The target is a pyruvate carboxyltransferase from Pseudomonadota, possibly a single domain of it: MTQETSDRPRVIVREVGPRDGLQNARAVMATADKLAWIAALVAAGLREMEVASFVPPALMPQMADAAEVTARVRATHPDLHAVVLAPNMKGVEAAIAAGATTIILPVSASEAHSQANLRRSRAEQVAAVADIVTRLHDGGPGRPRIEAGISTAFGCSRQGVVPERDVIDTAVALARAGADAVALADTLGYATPRQVRRLVRAVRAELGAVPLGNLHLHDTLGTGLANVLAGLEEGVRGFDAAHGGLGGCPFAPGSVGNVTTEDLVYLLESEGFDTGIDLDRLIRARELLSAGLPGEALHGRVAAAGIPPTWHMAG

The starting design is a 67-residue minibinder: DEERERLLGILIEKFYEKFGDDATEEELQAAIDAFDQMYKAGWFGDNPADNESLLFQLVNMVYSRFR

The two are predicted to dock like this:
Amino acid sequence: MTQETSDRPRVIVREVGPRDGLQNARAVMATADKLAWIAALVAAGLREMEVASFVPPALMPQMADAAEVTARVRATHPDLHAVVLAPNMKGVEAAIAAGATTIILPVSASEAHSQANLRRSRAEQVAAVADIVTRLHDGGPGRPRIEAGISTAFGCSRQGVVPERDVIDTAVALARAGADAVALADTLGYATPRQVRRLVRAVRAELGAVPLGNLHLHDTLGTGLANVLAGLEEGVRGFDAAHGGLGGCPFAPGSVGNVTTEDLVYLLESEGFDTGIDLDRLIRARELLSAGLPGEALHGRVAAAGIPPTWHMAG
Amino acid sequence: DEERERLLGILIEKFYEKFGDDATEEELQAAIDAFDQMYKAGWFGDNPADNESLLFQLVNMVYSRFR
Repeated sequence: MTQETSDRPRVIVREVGPRDGLQNARAVMATADKLAWIAALVAAGLREMEVASFVPPALMPQMADAAEVTARVRATHPDLHAVVLAPNMKGVEAAIAAGATTIILPVSASEAHSQANLRRSRAEQVAAVADIVTRLHDGGPGRPRIEAGISTAFGCSRQGVVPERDVIDTAVALARAGADAVALADTLGYATPRQVRRLVRAVRAELGAVPLGNLHLHDTLGTGLANVLAGLEEGVRGFDAAHGGLGGCPFAPGSVGNVTTEDLVYLLESEGFDTGIDLDRLIRARELLSAGLPGEALHGRVAAAGIPPTWHMAG
Repeated sequence: DEERERLLGILIEKFYEKFGDDATEEELQAAIDAFDQMYKAGWFGDNPADNESLLFQLVNMVYSRFR
């Protein structure tokens, strides 16, 4: 946190706990608890955060306060890059009305995932999302920033292998429609480092001027941090993670989902990158998460073991 | 009204596709209540494929809640 750390290469850590993590929790965190938790994360140095998902409350009670959370975060933390997820045009309209300026449009690269969750072919889903991207892109100055989030990019529990060509075709279609960035997600946590290196390289080669965004990695098989290193090797400089590793499977208590933000920050800083995040404050903020979701199991090796005495990074 | 009844018909079709012969009235009513909430809030637009996908998601959510 000194001037000396500002000379290190930057890596963006995007906190996804308030959206992805909470979306998969069994309980509904109260709005006031969400806002207190978000404020503590900002105080710890988080500068990018997924704060809400604009979906019907009947389908996702955990996100019923999306408009209020978004508006309050935008008003109280104007320097935070607040990101929201919206899966369709109605969600996008609600997000814009709440003051969102960056919207993630999710799209699955898996045919089986698309059929099972949406009753659509992959191609139909891609076309529908591309239409939304085009409409937003053509909205002129002041339009929201558009990120295309490609789920199941590294494999799918229903389909198994997702062909690399399907990931590339999806990414290219959304980039051509006008997405400002394309991001890859390891939705099921099946990715391995070799696959991450190969897929990042292959997709980036076809995106042209549109940047590859953050990697959104899960830790289902314990490979999340290894996959972060593979992404760093390929020049990825942004990663999604969830405070406390929030976002495990709701039907398998104690399971893990997202890469844990505390563990990610420890790794990235140890590798010589500047995250801008105060690890001590981040660990202390877990108290707010626990208070807002009593009974939810929190994960993370650094929080459990304590910050090692070697942490101060000899330089 | 006509649009609501059309979408409701699709909902009921998808509901019984998922729940089958052992569907309960409580399960059906939960699906209808969720549908009405979403309909009144304007979640169903002009694109029939989007609407059918959303109804499919609604039925899956109710199924997960009860089963």

The site combines a largely nonpolar stretch of the target, F54 to L59, with N88 to G91 and with Q115 to R120, which ends in two arginines. Binder M38 and W43 lie against the nonpolar stretch, as do L58 and M61 of helix 3, while F56 covers target A116 to R119. Binder E17 and D50 form salt bridges with target R119 and R120, respectively.

All structures and effects on binding here are a model's predictions, not measurements. Each trial alters the template, the best design so far.

The first trial, A49I in helix 3, ranks worse than the starting design. Alanine and isoleucine both only graze target R120, so the contacts do not explain the loss.

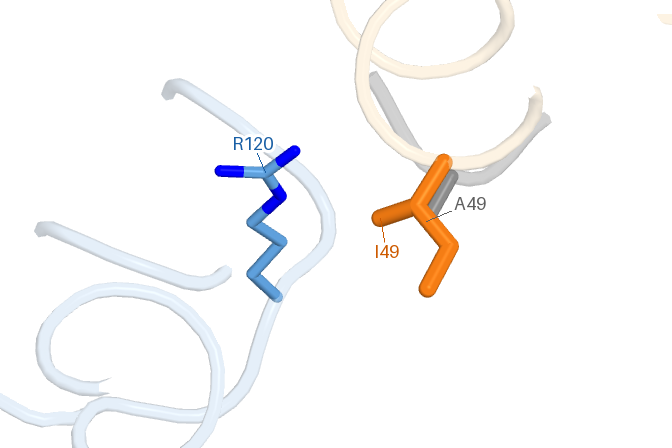
A49I beside target R120, with the old side chain gray, the new one orange and target residues blue. Dashes in these pictures mark polar contacts in a single prediction; the text goes by what most predictions agree on, which may be fewer bonds.

With S53T, L54F and L58Y together, predicted binding is far weaker. In the template, S53 hydrogen-bonds to the backbone of target L118, L54 skims target P56 and L59, and L58 rests on target L59. The variant has no reliable pose. Two new aromatic rings may crowd helix 3, but no substitution can be singled out.

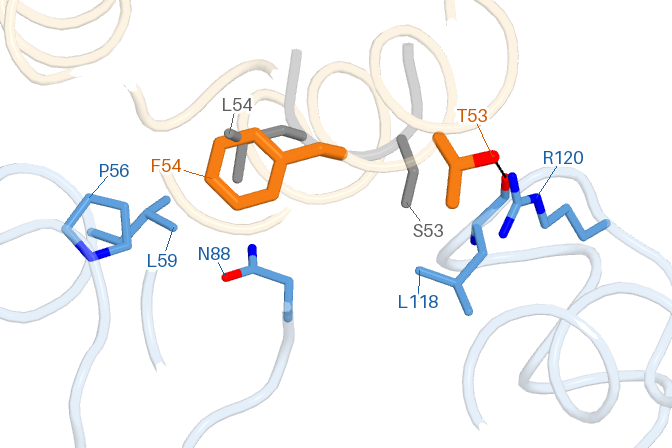
S53T and L54F with target P56, L59, N88, L118 and R120.

The combination of R4Y, Q37E and A49L is predicted to bind better. Position 4 stays off the interface, and position 49 still just brushes target R120. In helix 2, Q37 loses its hydrogen bond to the backbone of target A58, leaving glutamate only lightly touching target P57 and A58. These contacts offer no explanation for the gain, and all three substitutions enter the template.

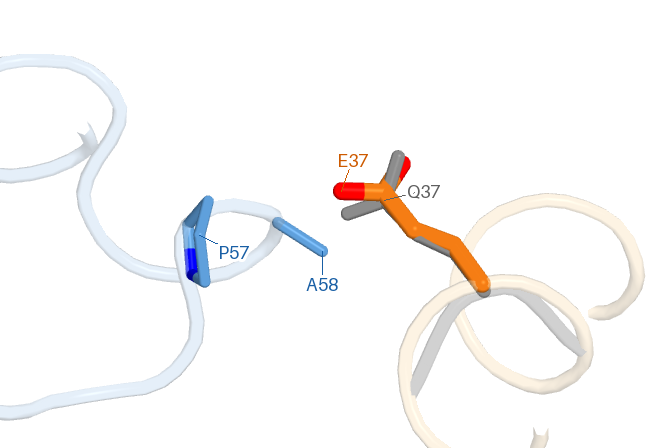
Q37E near target P57 and A58.

Next come K14M, E17D and L58R, a predicted loss. Methionine replaces a positive charge near target R119 with packing, but the shorter aspartate loses the salt bridge to that arginine. R58 keeps contact with target L59 and hydrogen-bonds to the backbone of target A58. The pose shifts, and binder F56 leaves target A116. The lost bridge may outweigh the new contacts.

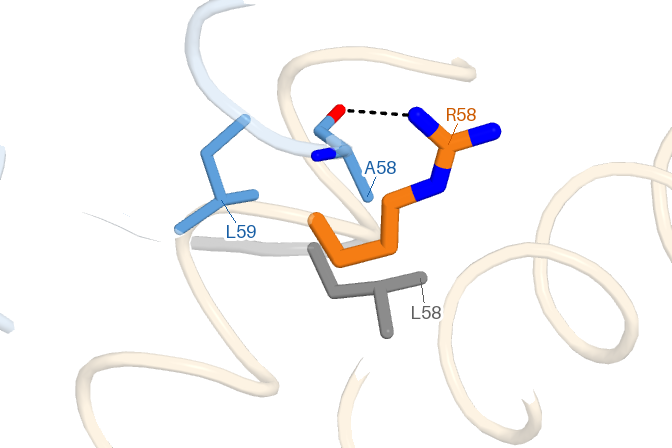
L58R with target A58 and L59.

The trial of F44S, L49K and Q57S ranks far worse, and the model cannot place the binder with confidence. The original residues make only light contacts: F44 with target K90, L49 with target R120, and Q57 with target L59, N117 and L118. Lysine could repel R120, and losing the ring at 44 could loosen the binder's loop.

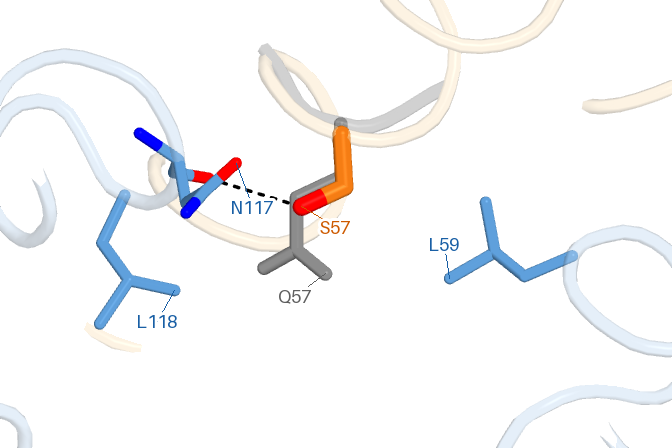
Q57S with target L59, N117 and L118.

Pairing S53I with L58M is predicted to be very harmful, again leaving no dependable pose. Isoleucine is bulkier than serine and lacks a hydroxyl for the backbone of target L118, while methionine puts a more flexible chain against target L59. Either could contribute.

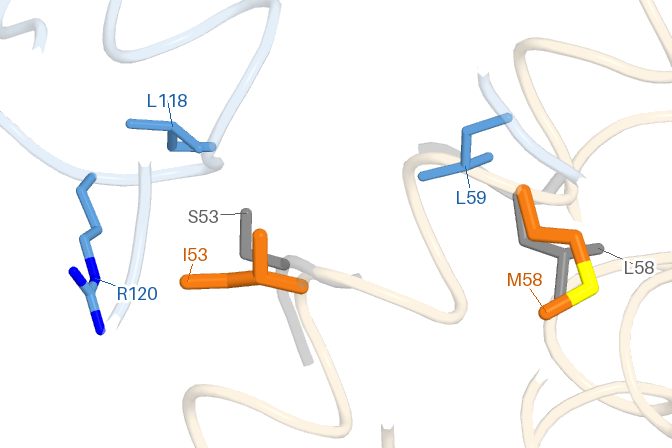
S53I and L58M with target L59, L118 and R120.

K14L alone, in helix 1, makes predicted binding stronger. Lysine held a positive charge close to target R119, whereas leucine packs against that arginine. Binder E52 also gains packing and a salt bridge there. Relieving the repulsion probably lets nonpolar and acidic side chains gather around R119, and K14L joins the template.

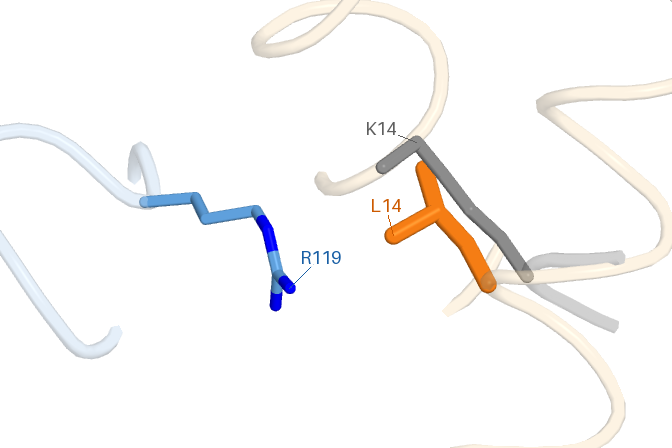
K14L beside target R119.

A variant carrying E17Q, S53G and L54F is predicted to bind much worse. Neutral glutamine gives up the salt bridge to target R119, and binder E52 stops packing there. Glycine loses the hydrogen bond to target L118 and may weaken helix 3. F54 of the binder does settle against target P56 and N88, but any benefit appears to be overwhelmed.

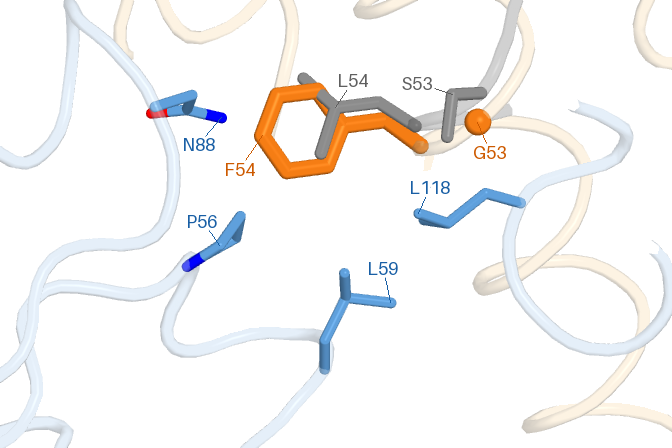
L54F and S53G with target P56, L59, N88 and L118.

M38R with F44I brings a large predicted loss and no trustworthy pose. M38 sits against target P56, A58 and L59, a nonpolar patch that would poorly accommodate a charge. F44 has little contact beyond skimming target K90, though it may support the binder's fold, so blame cannot be assigned to arginine alone.

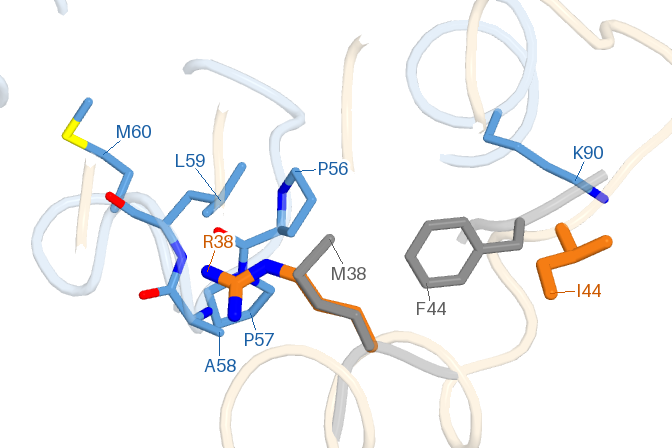
M38R and F44I laid onto the template's pose, with target P56, P57, A58, L59, M60 and K90.

L49Q is predicted to be harmless, ranking about level with the template. Leucine grazes target R120, and glutamine grazes both R120 and E124. This peripheral position seems not to require a nonpolar side chain. The template keeps leucine.

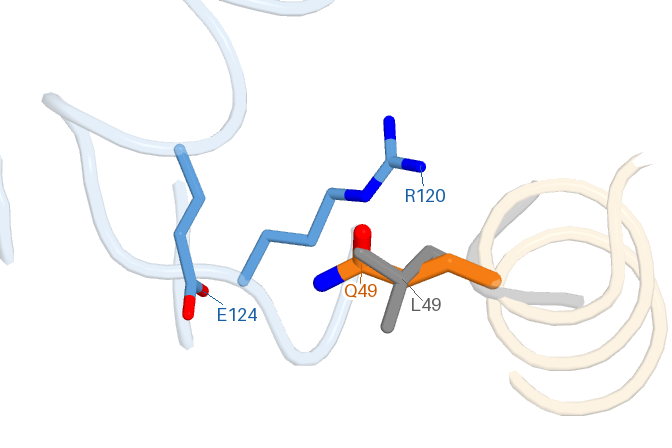
L49Q near target R120 and E124.

Under S53F, predicted binding is far weaker. The ring lies on target L118 but cannot supply the serine's hydrogen bond. Binder L14 and E52 also lose their hold on target R119, suggesting that bulk here pushes neighboring contacts apart.

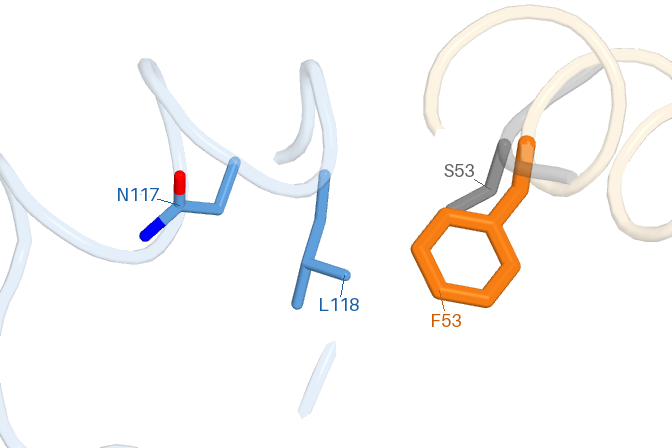
S53F with target N117 and L118.

Together, I12L and S53T rank better, and both are carried forward. Position 12 has no lasting target contact before or after. Threonine preserves the hydrogen bond to the backbone of target L118, adds packing on that residue and hydrogen-bonds to target R120. Binder L54 now rests on target P56, W43 trades target G91 for F54, and Q57 exchanges packing on target L118 for a hydrogen bond to the N117 backbone.

A hydroxyl with one extra methyl group plausibly suits this spot, although I12L may share the credit. The earlier failure involving S53T may therefore reflect L54F, L58Y or the different template.

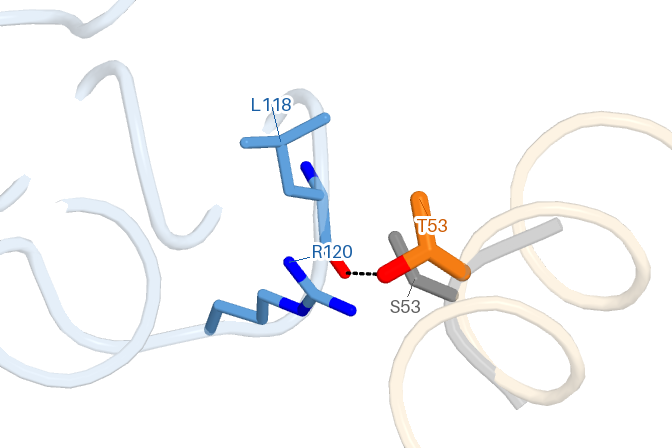
S53T with target L118 and R120.

The substitutions E17N, F44M and M61L are predicted to bind worse as a group. Methionine at 44 still skims target K90, and leucine at 61 still meets target L59. Asparagine, however, loses contact with target R119, making the broken salt bridge the likeliest cause. Binder E52 also loses packing on R119, and M38 on target A58.

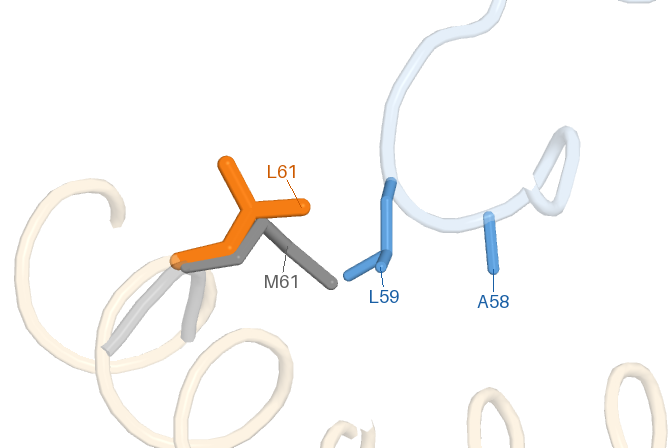
M61L with target A58 and L59.

A trial of M38I, L49W and L58Y ranks far worse. The shorter, branched isoleucine keeps target P56 but no longer reaches A58 or L59. Tryptophan replaces a backbone hydrogen bond to target R120 with packing on R120 and E124, and tyrosine covers target A58 and L59. Although binder E52 gains a salt bridge to R120, D50 loses its own, and T53 loses its bond to target L118. The larger rings may displace helix 3.

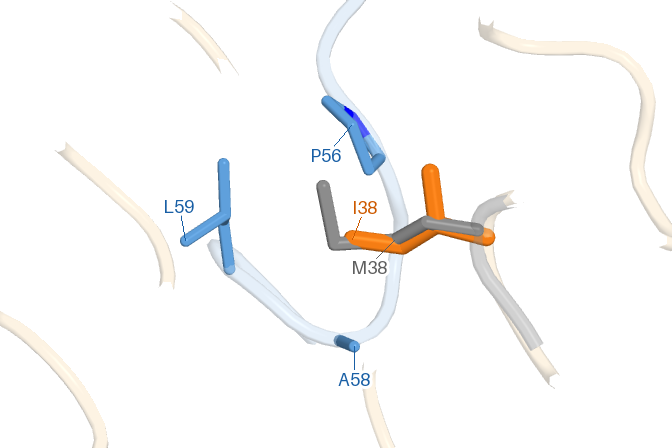
M38I with target P56, A58 and L59.

The best design carries R4Y, I12L, K14L, Q37E, A49L and S53T. It has a confidently modelled interface and is predicted to bind far better than the start: DEEYERLLGILLELFYEKFGDDATEEELQAAIDAFDEMYKAGWFGDNPLDNETLLFQLVNMVYSRFR

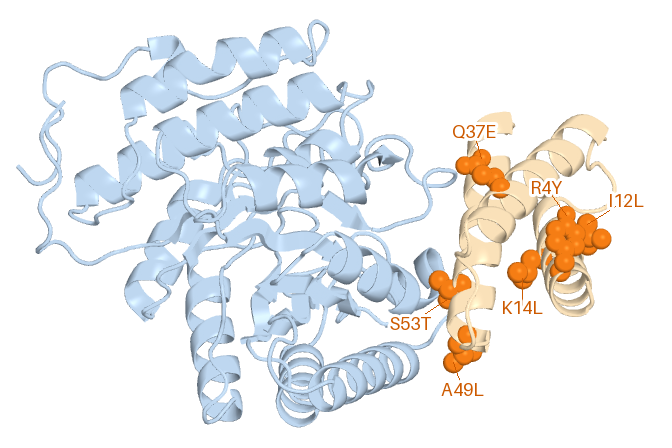
The final complex, with the target pale blue, the binder pale orange and side chains that differ from the start as orange spheres.

Against this target, the predictions favor surrounding R119 and R120 with acidic and nonpolar side chains: leucine at binder position 14, glutamate at 17 and 52, aspartate at 50 and phenylalanine at 56. Position 53 does best with a small hydroxyl-bearing residue that can bond to the backbone of target L118, with Q57 bonding to target N117 beside it. Binder M38, W43, L54, L58 and M61 supply nonpolar cover for the target's F54 to L59 stretch.

The predictions argue against a positive charge at binder position 14 and a large side chain at 53. They also discourage shortening or neutralizing E17, replacing M38 or F44, and putting aromatic rings at 54 or 58, though those substitutions were tested only in combinations.